Side-chain swaps in a minibinder against a Fulvivirga CHAP domain-containing protein

A tryptophan on a β-strand, flanked by acidic residues, is the landmark of this site on a CHAP domain-containing protein from Fulvivirga. Nearby lie another tryptophan, loops bearing a tyrosine and a phenylalanine, and a helical stretch containing proline and glycine.

Target sequence, possibly one domain of the protein: MKKTLNIIFACLFLTVLACSEETIEVKNPVQDQETVISEESSNPGKKSPSNAMLPGECRYAYPDNCTLYVSCRLAAGGFPQWGFDASTYSAKLSMINTPSGHIPRYGDVAIFNTGTQWGHMAFVEWRDPNTGQIHISETNWNGQDFNWRTTTTTFPGLMGYHRP

Starting binder, 71 residues: MDKEVYEEVLKYFREKAKEKYPDASEETYKRAEAGFKEIADFWAERATPERFVKVLKNMVENGLPDFFFLQ

Computed backbone of the complex, before any changes:
């Protein structure tokens, strides 16, 4: 069962059926659409009370785009937004400012290597101090519209966090 | 944050957690509430009382208890 960490990224696409279209990274301008939304969110630090979506709404607004989901969650919390297209893995890596071995907190953005040119990001909801498990929420993971799951500071695919 | 406002949100969390996970152990409920308070404290420091209540109840309604009760 220990699907071998050495093929974890392949196993991460165990639902390859859902990701087969994604493996091409399609260079589809759609990935670049996140640029438009990211540019809109380049107004970081906006107070969340008056114009922000509620956190629970984000999963329904962006079930098919992990980057937009996380951006929505940051906006809902009044966190600063990035003002560039973060759809590619290299762009996500450039956002890391907190190493994966550190203890994350609510509002951190977990950034993952998925073995694709897109990578993945998720919103950190809570780190259980008793177990050390990091609870994240995400969209567009393994063909799922919305998912919450756990990771750990030692998970090989967890590259680090963007702490807003 | 006014203690009454904060407790309203805690009460709502407890009610919804009990509705969804009625057979969880008392230890599980205590851990869940402690985790919920970490998130609630974040919002209490940053939001108006009105938004605090609205946001936290919305999160509870949209699956937040599952984080604390799914092992």

All structures and outcomes here are computed predictions of how each sequence meets the target, not measurements.

Initially, the binder's second helix sets Glu38 against target Trp126, and Ile39, Phe42 and Trp43 around target Tyr106. Its third helix runs along target Leu54, Pro55 and Gly56, while its tail reaches Glu125, Trp126 and Trp148. Each mutant is made from, and compared with, the incumbent, meaning the best design so far. Swapped residues always belong to the binder, and the partners they touch to the target.

1. Val55Leu lengthens a third-helix residue resting on target Pro55, and Phe68Leu removes a tail ring lying against Trp126. The pair is predicted to diminish binding greatly. No reliable pose emerges, so new contacts cannot be read. Leucine may fit poorly against the proline, but either swap could be responsible.

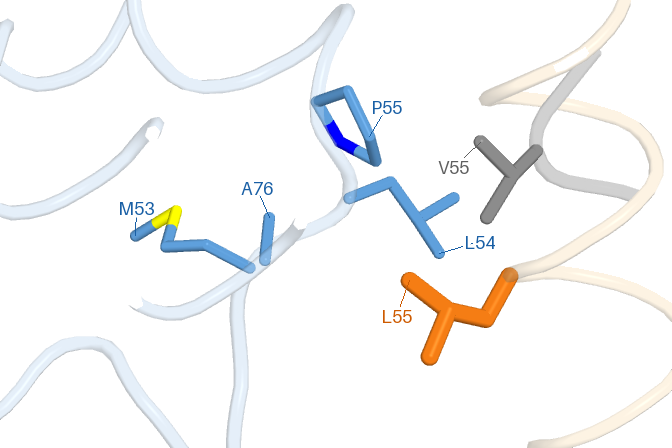
Val55Leu beside target Leu54, Pro55 and Ala76, with the old side chain gray, the new one orange and target residues blue. Here and below, any dashes link polar atoms that lie close in one sampled model; only those that persist from model to model count as bonds in the text.

2. Arg31His alters a second-helix residue that grazes target Asn130. In the tail, Leu64Pro replaces a slight contact with Trp148, and Phe68Met the ring on Trp126. The result is a large predicted gain, and all three carry forward. In a shifted pose, His31 lies against Trp126 and hydrogen-bonds to Asp128 and Asn130, Pro64 meets Glu125 and Phe146, and Met68 has no stable partner. Proline may stiffen the tail while histidine adds polar contacts, though their contributions cannot be separated.

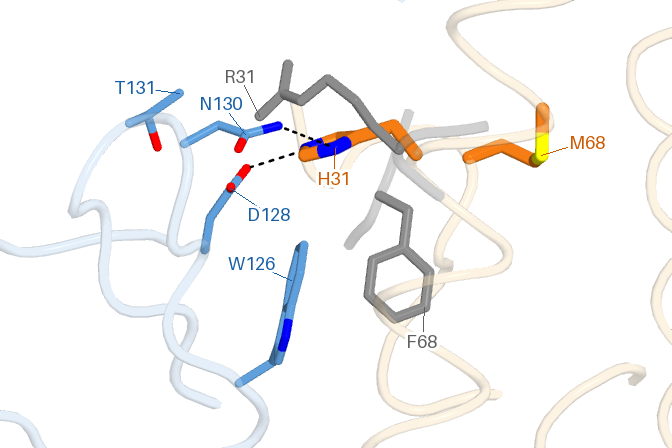
Arg31His and Phe68Met near target Trp126, Asp128 and Asn130.

3. Asp23Leu changes a loop residue with no lasting target contact, His31Thr the partner of Trp126, Asp128 and Asn130, and Val55Leu the residue on Pro55. By the model, this mutant is far less likely to bind. The pose moves, with Thr31 keeping Trp126 and Asn130 but losing Asp128, and Leu23 still unengaged. Leu55 remains on Pro55, yet its recurrence in a loss suggests that extra bulk is unwelcome there.

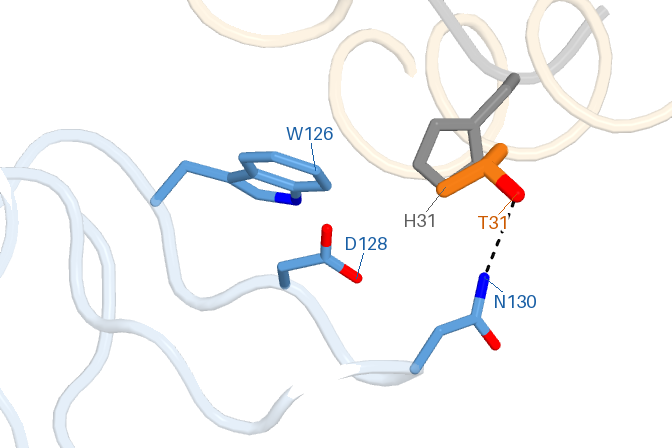
His31Thr with target Trp126, Asp128 and Asn130.

4. His31Tyr enlarges the ring beside target Trp126, Asp128 and Asn130, while Phe42Ile removes a second-helix ring touching Phe79 and Tyr106. A large predicted loss follows, with no dependable placement of the binder. Tyrosine might crowd its neighbours, or β-branched isoleucine might suit the helix poorly.

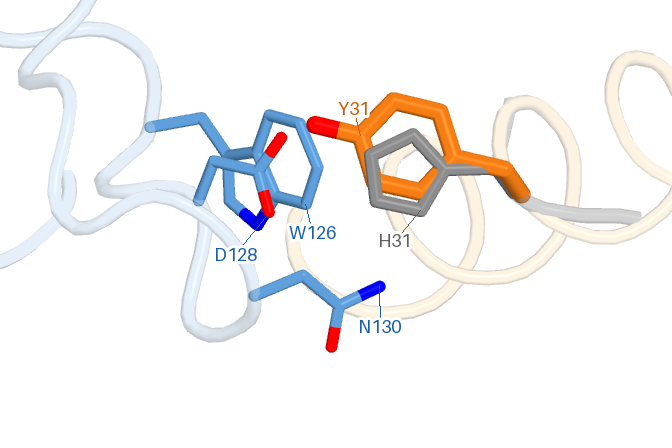
His31Tyr, overlaid on the earlier pose, near target Trp126, Asp128 and Asn130.

5. Phe42Leu shrinks the contact with target Phe79 and Tyr106, and Pro64Asn replaces the proline against Glu125 and Phe146. Together they are predicted to diminish binding sharply. The binder shifts, leaving Leu42 on Tyr106 alone and Asn64 on Trp148, and the backbone of binder Glu45 bonds to target Lys47. A tail loosened by the loss of proline is one possible cause.

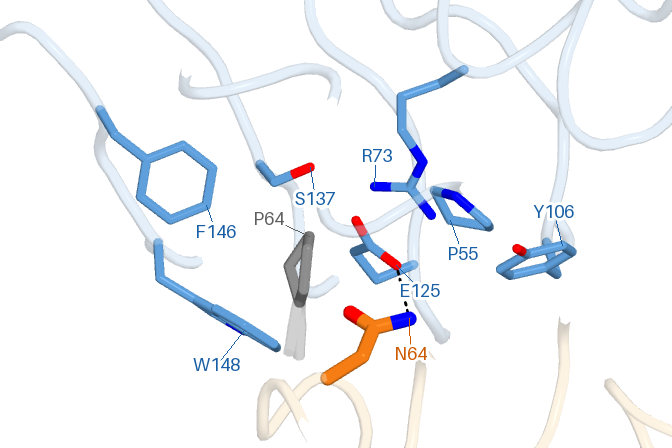
Pro64Asn among target Glu125, Phe146 and Trp148.

6. Arg51Gly deletes a third-helix side chain that hydrogen-bonds to the backbone of target Ala52, Met53 and Ala76. With it come Val55Met, on Pro55, and Phe69Glu, in the tail on Trp148. The predicted loss is large, and the model cannot place the binder with confidence. Glycine cannot supply arginine's hydrogen bonds and tends to weaken helices, while glutamate puts charge where rings met; either could matter.

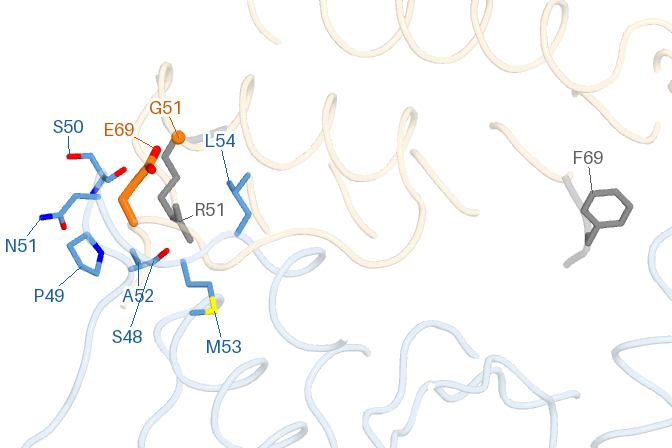
Arg51Gly and Phe69Glu, overlaid on the earlier pose, with target Ala52, Met53 and Leu54.

7. Phe42Gln replaces the ring on target Phe79 and Tyr106, and Trp43Glu a ring that touches Pro55, Ala76 and Gly77 and hydrogen-bonds to Tyr106. Met68Phe reverts an unengaged tail position. The combination is predicted to boost binding and becomes the incumbent. Gln42 lies along Arg105 and Tyr106, Glu43 touches Gly77 and keeps the Tyr106 bond, and Phe68 regains Trp126. Slimmer side chains may let the binder reseat, since in the new pose its Asn58 bonds to the Gly56 backbone and its Met59 reaches Tyr106.

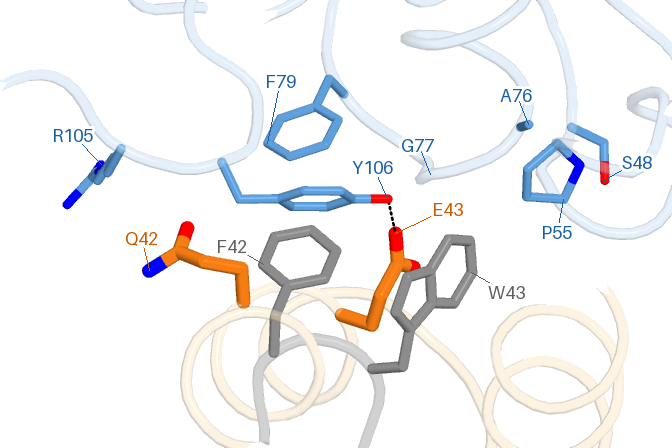
Trp43Glu and Phe42Gln near target Gly77, Phe79, Arg105 and Tyr106.

8. His31Arg exchanges the ring touching target Trp126, Asp128, Pro129 and Asn130. Asn58Asp charges a third-helix residue that lies on Leu54 and Pro55 and bonds to the Gly56 backbone. This mutant is less likely to bind, by the model. Arg31 forms a salt bridge with Asp128 and Asp58 keeps its predecessor's contacts, although binder Asn62 leaves Gly56. The contacts explain little, but a carboxylate may be costly against this largely nonpolar patch.

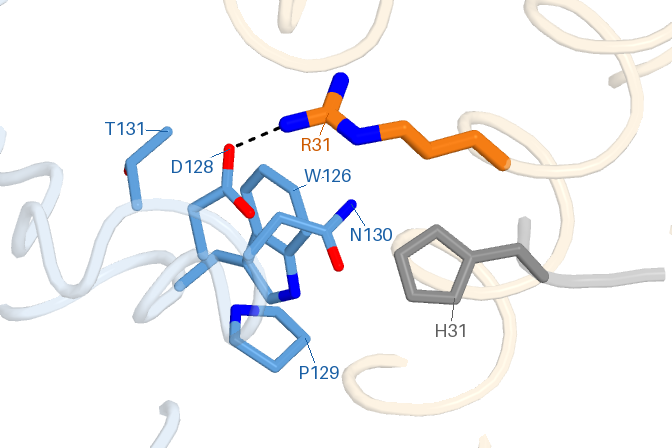
His31Arg beside target Trp126, Asp128 and Asn130.

9. In the second helix, Glu38Tyr changes a residue now only brushing target Trp126, and Ile39Met one resting on Tyr106. Arg51His shortens the donor to the backbone of Ala52, Met53 and Ala76. The model predicts a large loss and finds no trustworthy pose. Histidine probably cannot span the same backbone groups, though the other swaps may contribute.

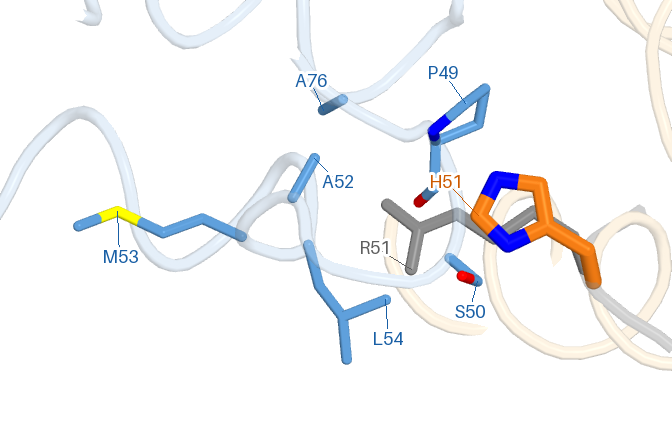
Arg51His, overlaid on the earlier pose, near target Ala52, Met53 and Ala76.

10. His31Leu removes the hydrogen bonds to target Asp128 and Asn130, Glu43Lys reverses the charge beside Gly77 and Tyr106, and Lys54Ile alters a marginal contact with Leu54. Binding is predicted to fall steeply, and the binder's position becomes uncertain. Lys43 would add positive charge to the face approaching target Arg105, a plausible but untested cause.

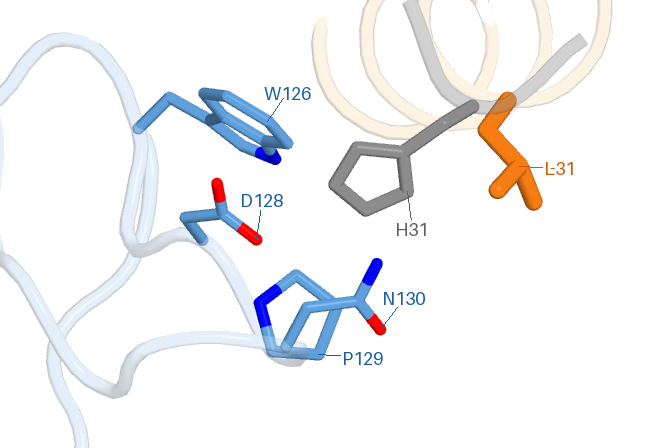
His31Leu, overlaid on the earlier pose, with target Trp126, Asp128 and Asn130.

11. Met59Tyr puts a ring in the third helix where methionine touches target Pro55 and Tyr106. Phe67Met removes one from the tail, amid Glu125, Trp126, His135 and Trp148. The outcome is a predicted gain, and both swaps are kept. Tyr59 lies against Tyr106 and Trp148 and hydrogen-bonds to Glu125, while Met67 retains the phenylalanine's partners. The new aromatic and polar contacts make tyrosine the likelier contributor, though it is not tested alone.

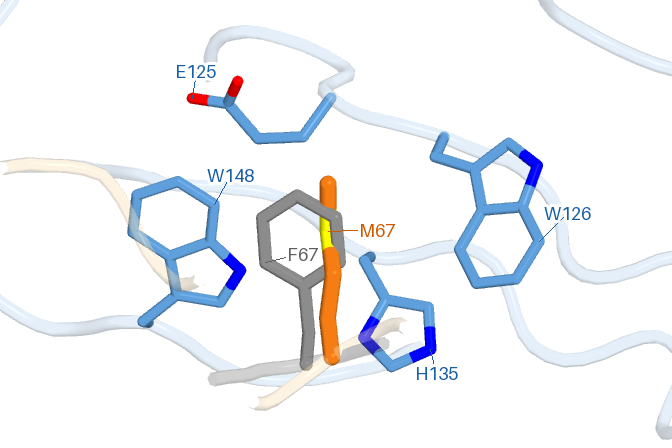
Phe67Met among target Glu125, Trp126, His135 and Trp148.

12. Gly35Thr adds a side chain where the second helix skims target Trp126. Pro64Gly replaces the proline now on Trp148, and Phe68Ile the ring on Trp126. By the model, binding becomes much less likely, with no convincing pose. Threonine may crowd the tryptophan, and glycine may leave the tail too flexible.

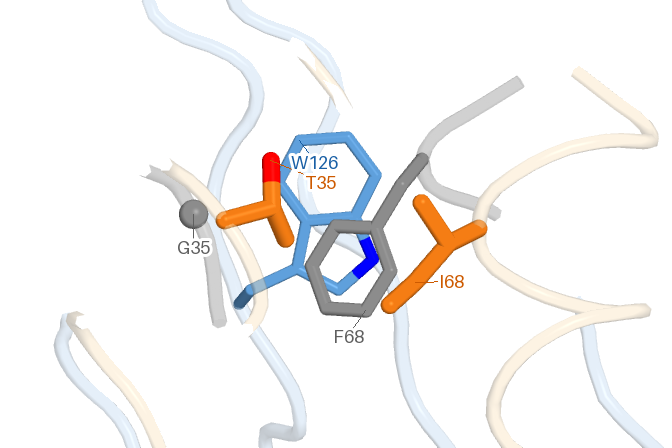
Phe68Ile and Gly35Thr around target Trp126.

13. Arg51Gln alters the donor to the backbone of target Ala52, Met53 and Ala76, Asn58His the residue along Leu54, Pro55 and Gly56, and Asn62Arg a loop residue on Gly56. These swaps bring a large predicted loss and an unresolved pose. Glutamine lacks arginine's reach and charge, and the bulkier residues may not fit beside Gly56.

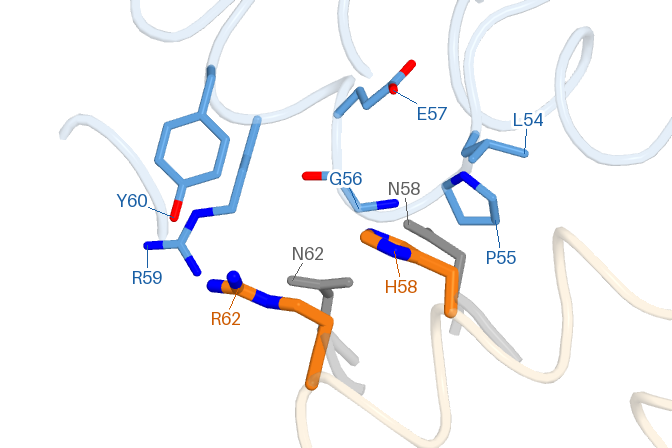
Asn58His and Asn62Arg, overlaid on the earlier pose, near target Leu54, Pro55 and Gly56.

14. Three charge changes fall in the third helix: Arg51Glu at the backbone of target Ala52, Met53 and Ala76, Lys54Glu on Leu54, and Asn58Arg along Leu54, Pro55 and Gly56. They are predicted to diminish binding severely, and no credible complex forms. Glutamate cannot donate hydrogen bonds to backbone carbonyls, which may account for part of the loss.

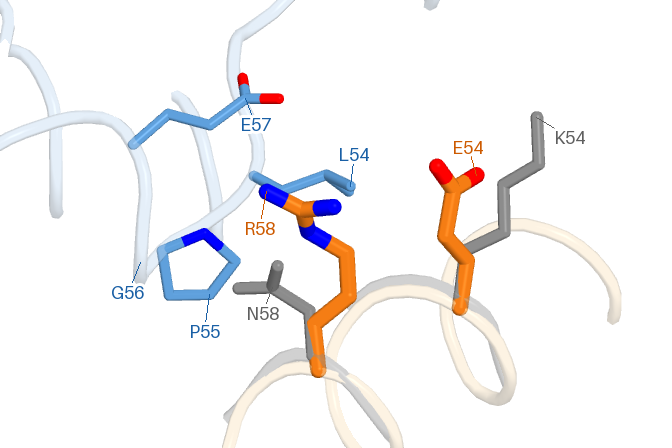
Asn58Arg and Lys54Glu, overlaid on the earlier pose, beside target Leu54, Pro55 and Gly56.

15. Gln42Asp shortens the residue along target Arg105 and Tyr106, Arg51Phe replaces the donor to the Ala52, Met53 and Ala76 backbone, and Tyr59Phe removes the hydroxyl bonded to Glu125. The mutant is far less likely to bind, by the model, and has no assured pose. Neither phenylalanine side chain can make the former hydrogen bonds, a reasonable explanation.

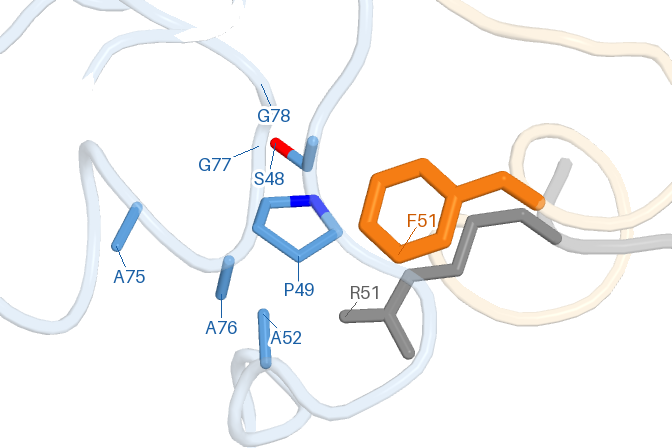
Arg51Phe near target Pro49, Ala52 and Ala76.

16. Arg46His changes a second-helix residue on target Gly78 and Phe79, Asn58Thr the partner of Leu54, Pro55 and Gly56, and Met67Ile the residue amid Glu125, Trp126, His135 and Trp148. A large loss is predicted. His46 keeps only Phe79, Thr58 loses the Gly56 hydrogen bond, and Ile67 no longer reaches Glu125. Shorter reach at these positions apparently outweighs a new bond from binder Glu38 to Trp126.

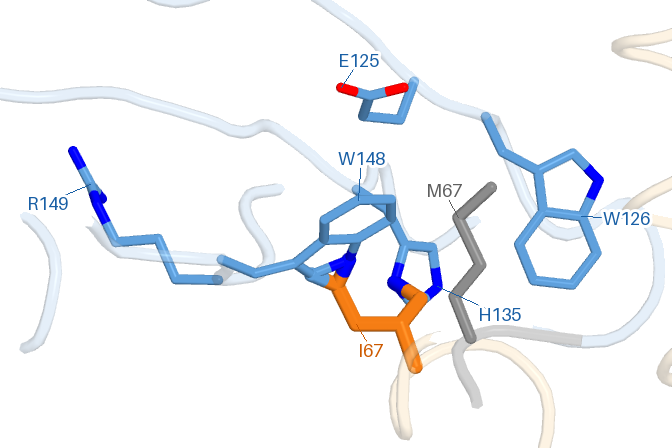
Met67Ile with target Glu125, Trp126, His135 and Trp148.

17. Gln42Met replaces the amide along target Arg105 and Tyr106, Phe68Met the ring on Trp126, and Gln71Asp the terminal residue, which brushes Trp126, Asp128, Thr131 and Gln133. Predicted binding is essentially unchanged, so the incumbent stays. Met42 adds Phe79 to its partners, Met68 holds Trp126, and Asp71 only grazes Thr131. Methionine seems an adequate substitute at both positions, unless opposing effects cancel.

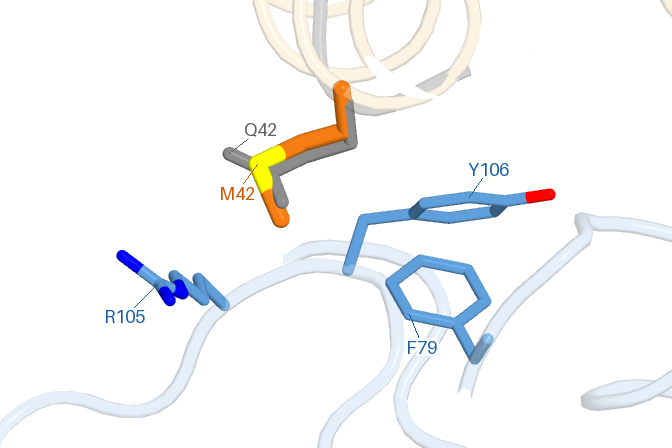
Gln42Met beside target Phe79, Arg105 and Tyr106.

18. His31Arg restores the original residue where histidine touches target Trp126 and Pro129 and bonds to Asp128 and Asn130. Leu70Gln makes an unengaged tail residue polar. The pair is predicted to boost binding and is carried forward. Arg31 only grazes Asn130, Gln70 brushes His135, and binder Pro65 takes over Trp148 from Pro64. These contacts do not explain the gain, but histidine's bonds appear dispensable, which casts suspicion on Asn58Asp in mutant 8.

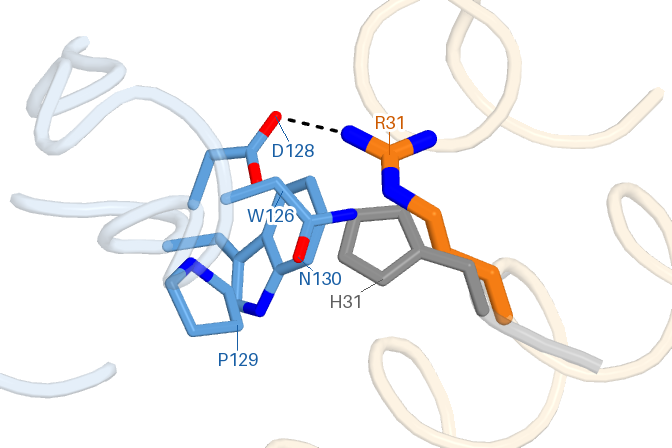
His31Arg near target Trp126, Asp128, Pro129 and Asn130.

19. Glu43Asp shortens the residue on target Gly77, and Met67Leu branches the one amid Glu125, Trp126, His135 and Trp148. The model predicts a large loss. In a displaced pose, Asp43 has no consistent partner and Leu67 keeps only His135 and Trp148. Both swaps preserve chemical character, so reach and shape are the probable issue.

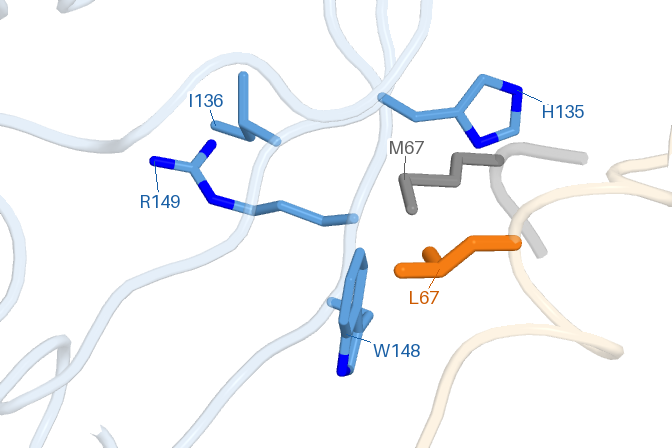
Met67Leu, with the old binder overlaid on the new pose, near target His135 and Trp148.

The best design overall is mutant 18, which differs from the start by Phe42Gln, Trp43Glu, Met59Tyr, Leu64Pro, Phe67Met and Leu70Gln. It shows a large predicted gain over the start and a confidently modelled interface.

Final binder: MDKEVYEEVLKYFREKAKEKYPDASEETYKRAEAGFKEIADQEAERATPERFVKVLKNYVENGPPDMFFQQ

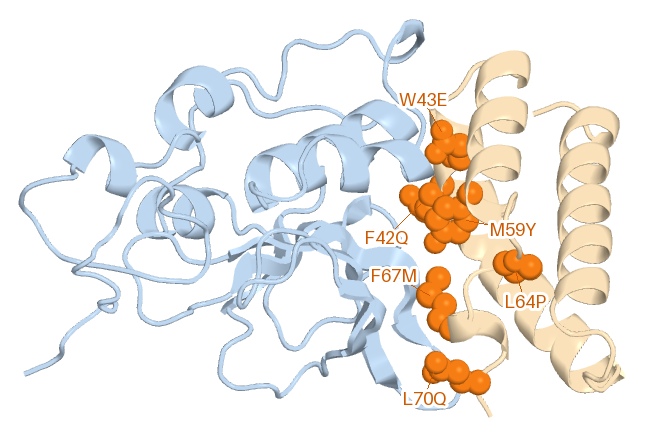
The final complex, with the target pale blue, the binder pale orange and side chains differing from the start as orange spheres.

Because swaps always come in groups, the preferences of single positions remain inferences. The predictions most consistently favor binder Arg51, whose long hydrogen-bond donor reaches the backbone of target Pro49, Ala52, Met53 and Ala76. Beside it, they favor compact Val55 on target Pro55 and neutral Asn58 bonded to Gly56. Every mutant altering one of these positions is a predicted loss.

Around target Tyr106, the predictions favor binder Ile39, a long unbranched glutamine or methionine at 42, and glutamate at 43 against Gly77. Binder Tyr59 links this region to the strands, with its ring on Tyr106 and Trp148 and its hydroxyl on Glu125. In the tail, they favor proline at 64, methionine at 67 across Glu125, Trp126, His135 and Trp148, and phenylalanine or methionine at 68 on Trp126. Hydrogen bonds from position 31 appear optional. The changes to avoid, by the model, are replacing Arg51 or Asn58, enlarging Val55, shortening or reversing the charge of Glu43, loosening the tail at 64, and placing leucine or isoleucine at 42, 67 or 68.